User: What surface does this nanobody cover on its target, an HTH gntR-type domain-containing protein from Pseudomonadota?

Target: MKLPVLDPIQRESVAEQVARRILDLVVARHLRPGDQLPPERDLAESLGVSRPSVREAIKGLAILGVVRSRQGGGHVVSALDAEALLGPIRFFVSLEPSNIRALYDARSLIESDVARRAAVNMSDVALDGLEAILDGQAGTLTDPTAFRASDYAFHEAIWEGCGNPYLQRIGESLNVLGLEVRKRASETPGVLERSLRDHRELLAALRAGDPEAAARAAAAHMRNVYRSTVGEEDE

Starting nanobody: QVQLVESGGGLVQAGGSLRLSCAASGIISSFKNMAWYRQDPGKQRALVARIYNDGWLNYDDSVKGRFTISRDNAKNTVHLQMNSLKPEDTAVYYCNAFSISKLAEYWGQGTQVTVSS

Backbone model:
Amino acid sequence: MKLPVLDPIQRESVAEQVARRILDLVVARHLRPGDQLPPERDLAESLGVSRPSVREAIKGLAILGVVRSRQGGGHVVSALDAEALLGPIRFFVSLEPSNIRALYDARSLIESDVARRAAVNMSDVALDGLEAILDGQAGTLTDPTAFRASDYAFHEAIWEGCGNPYLQRIGESLNVLGLEVRKRASETPGVLERSLRDHRELLAALRAGDPEAAARAAAAHMRNVYRSTVGEEDE
Amino acid sequence: QVQLVESGGGLVQAGGSLRLSCAASGIISSFKNMAWYRQDPGKQRALVARIYNDGWLNYDDSVKGRFTISRDNAKNTVHLQMNSLKPEDTAVYYCNAFSISKLAEYWGQGTQVTVSS
């Protein structure tokens, strides 16, 4: 019997050790949200390490959303809320195409169920509100920033309309994870027009009170958003 | 270089009171926070109470209303007033202090508190 080939044991870098110590102090509640870290020079001196190692550690913690730069210089422990901690995950989503696909697989599952429930639960007044959002959206097809704001408002109303506060929260969180990557795609010709068409098909299914049609329209919209995000467009 | 020395532990009957004290010595003149932890046999140390340099307090739920942490900046000491003691409060109590400039924790040797029923 042969032993499998083992990977070499990897040692933590000095920067990783500094980052881990800071993270451990946050977990231990020695450092609170809003607490300012000592200057990088002072940390390097106190820890007996190079300033570049401290800088690298702090940059790593900033990417993870554990610390942030403060106005006027220096670094503070972040609020450690969902916004602070989810922001860095958007960066990791954009690093590998499979991460983006996995995100949109999850979005498709959640948005389909949200739409299914919204088809049963949303009132005519709420549906009129969605129509008003889409009417305004048609005037923003050459303004991606305005389109994105109305896009969020449209989806927010549907998440709320599904009647399940946990699905609402999950849908919102998954949308936030994809925002930065989607900004670039929204500047590609034709993408905003396709999204508006998808939104109108979804609204039509919601007005019909047809849960399965609404779920299909939401899933189709997620597929189109995914394809435009990664640059895989159908001819 | 930094020493934390606890005192005030001992044996007391249920319902009684004890006052734990911890004196910090060494070259560090201030700490971001000071705290009391306890350790039950075979378990990890657990936070009992913490006081920050801005006066903010944090207590474990099991001791709220019974224990009071306080700090004497002039003497660089921290105290834990332990009232209405229960047998469940029996443990070794440790003083803890944190220096943000050194990014370091310091621990005392511990003091035994025993509450008889």

Model: It covers a hydrophobic patch around target L25, L31, P38, L43 and L47, and a polar loop bearing H30, R32 and D35. All structures and changes in binding here come from computation, not experiment. Numbering is sequential along each chain, not by an antibody scheme.

User: What does D54W/I100F do?

Model: In the parent, meaning the best design so far, binder D54 in CDR2 forms a salt bridge with target R32, and I100 in CDR3 rests against target L31 and P38. The design is predicted to bind far worse. No reliable pose emerges; lost charge pairing or added bulk could be responsible.

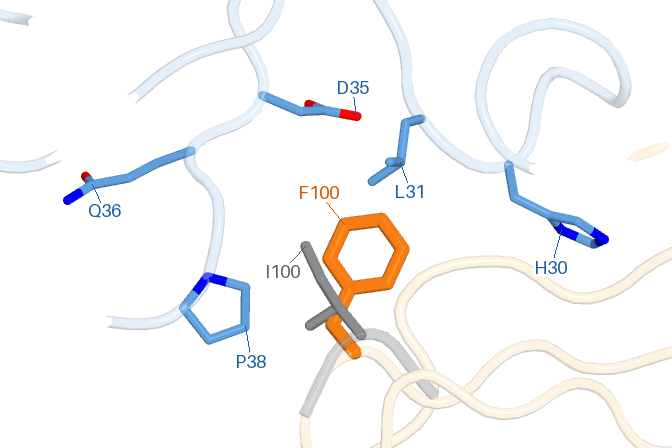
I100F overlaid on the parent's pose near target L31 and P38, with the old side chain gray, the new one orange and target residues blue. The close-ups each come from a single predicted structure, whose polar contacts are dashed; a bond that most other predictions lack is treated as absent in the text.

User: And R50L/F98L/L103V?

Model: Binder R50 in CDR2 hydrogen-bonds to the target A28 backbone. In CDR3, F98 contacts target L25, H30 and L31, while L103 meets L25, L43 and L47. The replacements are predicted to destabilize the complex greatly. The binder cannot be placed confidently, but the smaller side chains may leave the patch poorly covered.

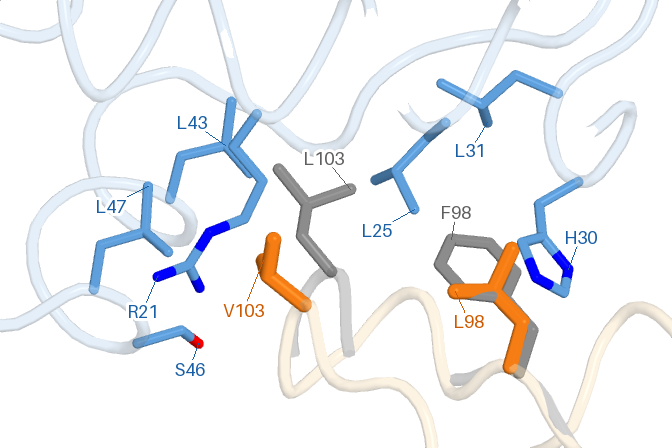
L103V and F98L overlaid on the parent's pose near target L25, H30, L43 and L47.

User: How about F98Y/S101Y?

Model: Binder F98 lies against target L25, H30 and L31, and the backbone of binder S101 hydrogen-bonds to target S46. This is a much poorer predicted binder. Its pose is uncertain, so a poorly accommodated hydroxyl at 98 or crowding at 101 is only a guess.

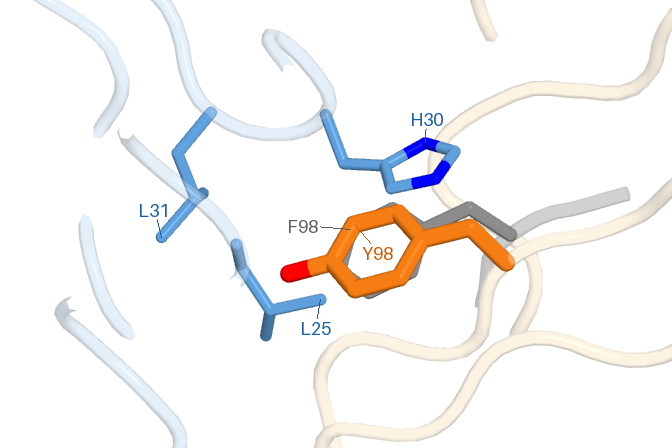
F98Y beside target L25, H30 and L31.

User: What happens with R50D/D54E/L103V?

Model: Binder R50 reaches the target A28 backbone, D54 pairs with target R32, and L103 sits on the hydrophobic patch. The combination is predicted to be strongly deleterious. There is no dependable pose to explain why, though each replacement alters the reach of a contacting side chain.

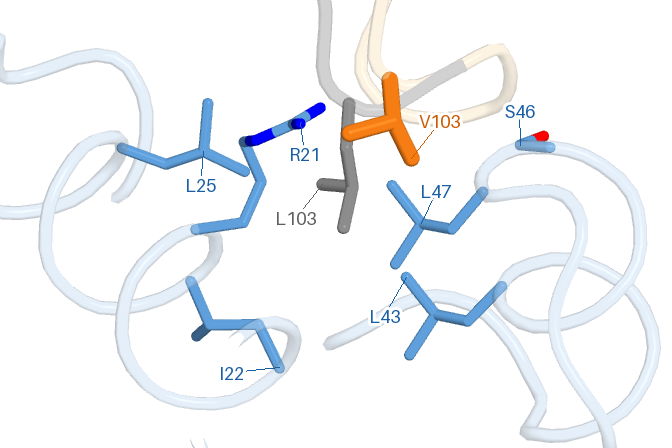
L103V near target L25, L43 and L47.

User: What about K32H?

Model: Binder K32 in CDR1 forms a salt bridge with target D35 but lies near the like charge of target R32. The design is predicted to bind better and becomes the parent. Binder H32 hydrogen-bonds to target D35 and the H30 backbone. In this setting, a mostly neutral histidine may ease repulsion while keeping polar contact.

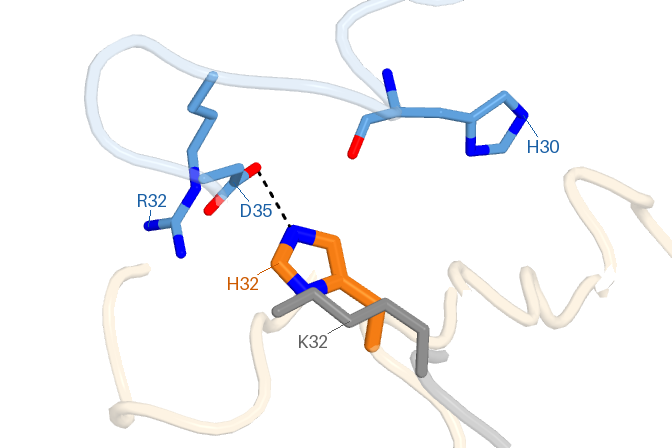
K32H among target H30, R32 and D35.

User: How does D54G fare?

Model: Binder D54 pairs with target R32. Its replacement is predicted to destabilize the complex. Glycine makes no lasting contact, and binder H32 loses its bond to the target backbone, although binder W56 now leans on R32. The lost salt bridge is the likely cost.

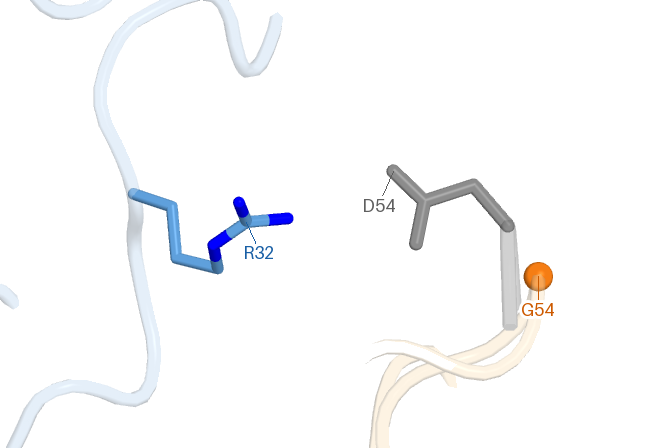
D54G beside target R32.

User: And N33D/W56D?

Model: Binder N33 in CDR1 hydrogen-bonds to the side chain and backbone of target H30, while W56 in CDR2 only grazes target R32. This is a better predicted binder, and both replacements carry forward. Binder D33 keeps just the side-chain bond, and D56 gains a salt bridge with R32. That pairing plausibly helps, though this design alone cannot separate the replacements.

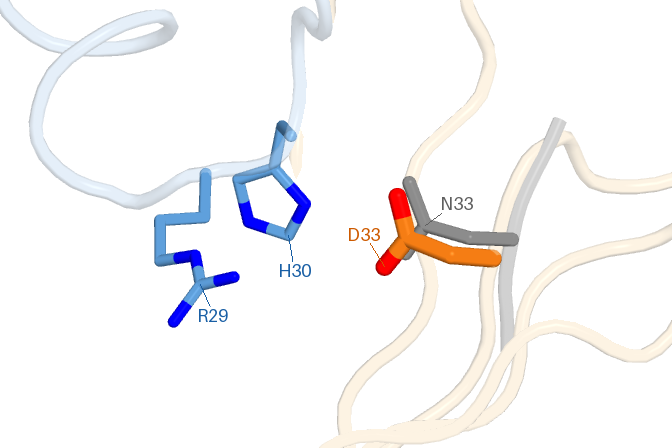
N33D near target R29 and H30.

User: What comes of H32K/I100L?

Model: Binder H32 bonds to target D35 and the H30 backbone, and I100 touches target L31 and D35. The pair is predicted to be neutral, so the parent stays. Binder K32 regains its D35 salt bridge along with its closeness to R32, while L100 shifts to target P38. Gains and losses may cancel.

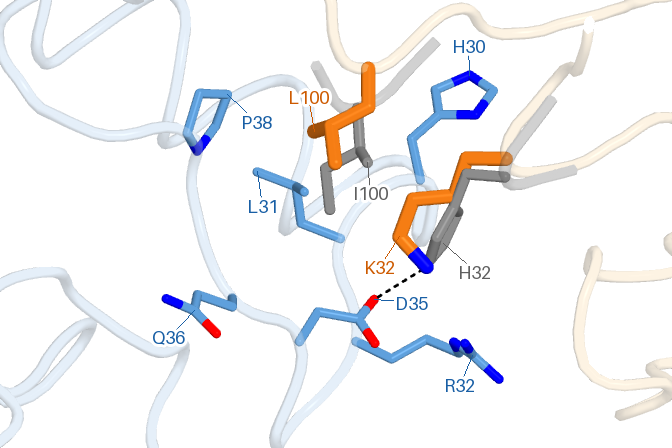
H32K and I100L near target L31, R32, D35 and P38.

User: What does Y52V/D56T do?

Model: Binder Y52 in CDR2 hydrogen-bonds to the target R29 backbone and lies against R32, the partner of binder D56. The design is predicted to bind far worse. V52 still touches R32 but lacks the hydrogen bond, T56 merely brushes R32, and binder R50 loses its bond to target A28. Together these losses probably loosen the hold on the loop.

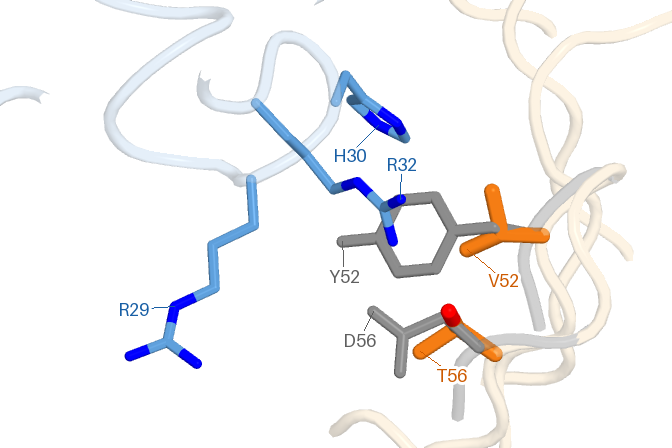
Y52V and D56T near target R29, H30 and R32.

User: How about H32N/D33S/N58Q?

Model: Binder H32 engages target H30 and D35, D33 bonds to H30, and N58 in CDR2 skims target R29. Predicted binding is about the same, and the parent is kept. N32 has no persistent contact, S33 hardly reaches H30, and Q58 still skims R29. The CDR1 hydrogen bonds therefore seem dispensable here.

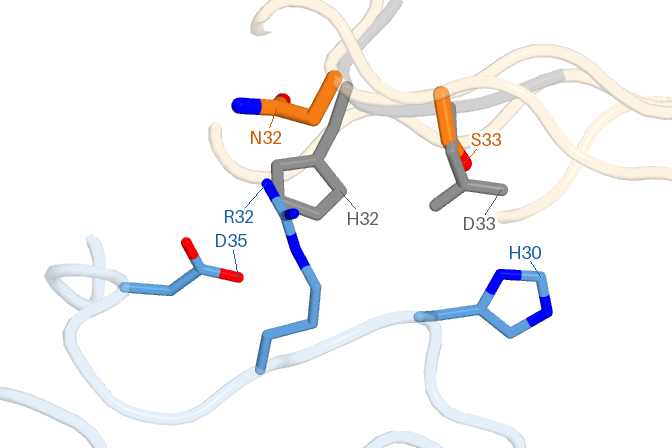
H32N and D33S near target H30, R32 and D35.

User: And D33N alone?

Model: Binder D33 bonds to the target H30 side chain. The reversal is predicted to be neutral, so D33 stays. N33 adds a bond to the H30 backbone without evident benefit. This points to W56D as the source of the earlier N33D/W56D gain.

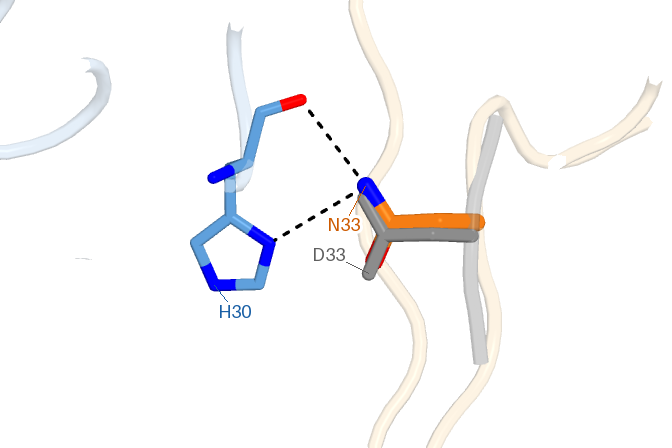
D33N beside target H30.

User: What happens with S30R/H32K/L103F?

Model: Binder S30 in CDR1 has no stable contact, and H32 engages target H30 and D35. Binder L103 touches target L25 and L43, its backbone bonding to R21. The replacements are predicted to stabilize the complex, giving a new parent. Binder R30 remains unengaged, and K32 pairs with D35 and bonds to the H30 backbone, though near R32. F103 loses the R21 bond but spreads across target I22, L25, P38, L43 and L47. Fuller hydrophobic coverage is a plausible cause, but no replacement is isolated.

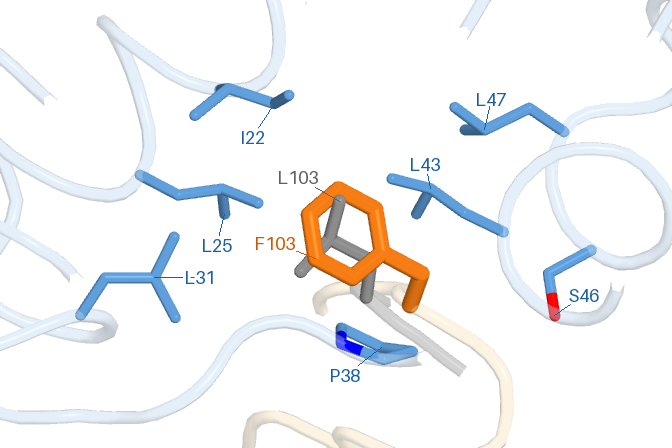
L103F among target I22, L25, P38, L43 and L47.

User: What about R50M/F98S?

Model: Binder R50 now bonds to target H30 as well as the A28 backbone, and F98 rests on target L25 and H30. The pair is predicted to be severely deleterious. No trustworthy pose results, but methionine lacks arginine's hydrogen-bond donors and serine lacks the aromatic surface, so either could matter.

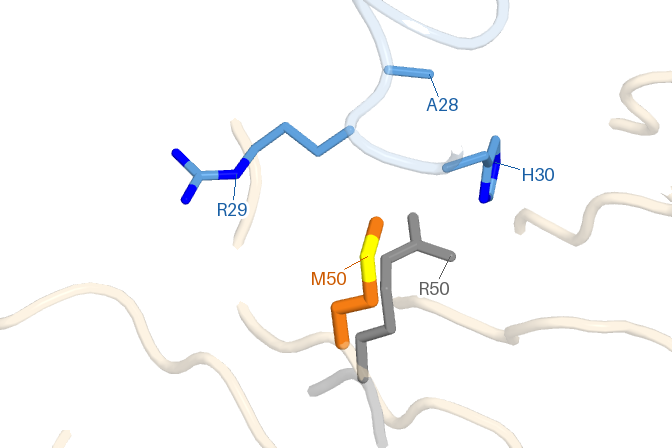
R50M near target A28, R29 and H30.

User: How does L57I/F103L fare?

Model: Binder L57 in CDR2 has no lasting target contact, while F103 spans the hydrophobic patch. This is a poorer predicted binder. L103 recovers the backbone bond to target R21 and touches I22, L25, L31 and L43, but not P38 or L47. Binder I100 also leaves P38, and K32 loses its H30 bond. This suggests the larger ring fits better, although L57I may contribute.

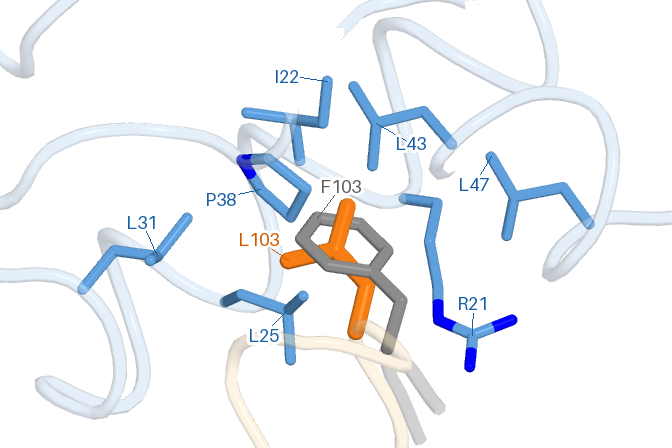
F103L among target R21, L25, P38, L43 and L47.

User: Which design is best overall, and what does this target want?

Model: The best carries S30R/N33D/W56D/L103F, with binder position 32 back at lysine. It is predicted to bind far better than the start, with moderate confidence in the modelled interface.

Its sequence: QVQLVESGGGLVQAGGSLRLSCAASGIISRFKDMAWYRQDPGKQRALVARIYNDGDLNYDDSVKGRFTISRDNAKNTVHLQMNSLKPEDTAVYYCNAFSISKFAEYWGQGTQVTVSS

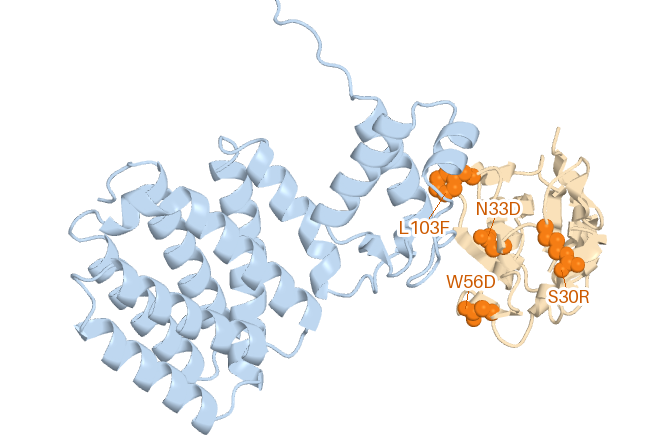
The whole final complex, with the target pale blue, the binder pale orange and side chains that differ from the start as orange spheres.

The predictions favor acidic side chains at binder 54 and 56 to pair with target R32, and a hydrophobic CDR3, with F98, I100 and F103, over the patch around target L25, P38 and L43. They also favor keeping binder R50 and Y52, which hydrogen-bond to the target backbone. Evidence for binder 50, 52 and CDR3 comes only from combined replacements, so their individual roles are inferred. Binder 32 and 33 appear to tolerate several polar side chains.

The changes to avoid, by these predictions, are removing the acids facing R32, shrinking binder 50, 52, 98 or 103, and adding aromatic bulk indiscriminately, since designs with new rings at 54 and 100, or at 101, are much poorer predicted binders.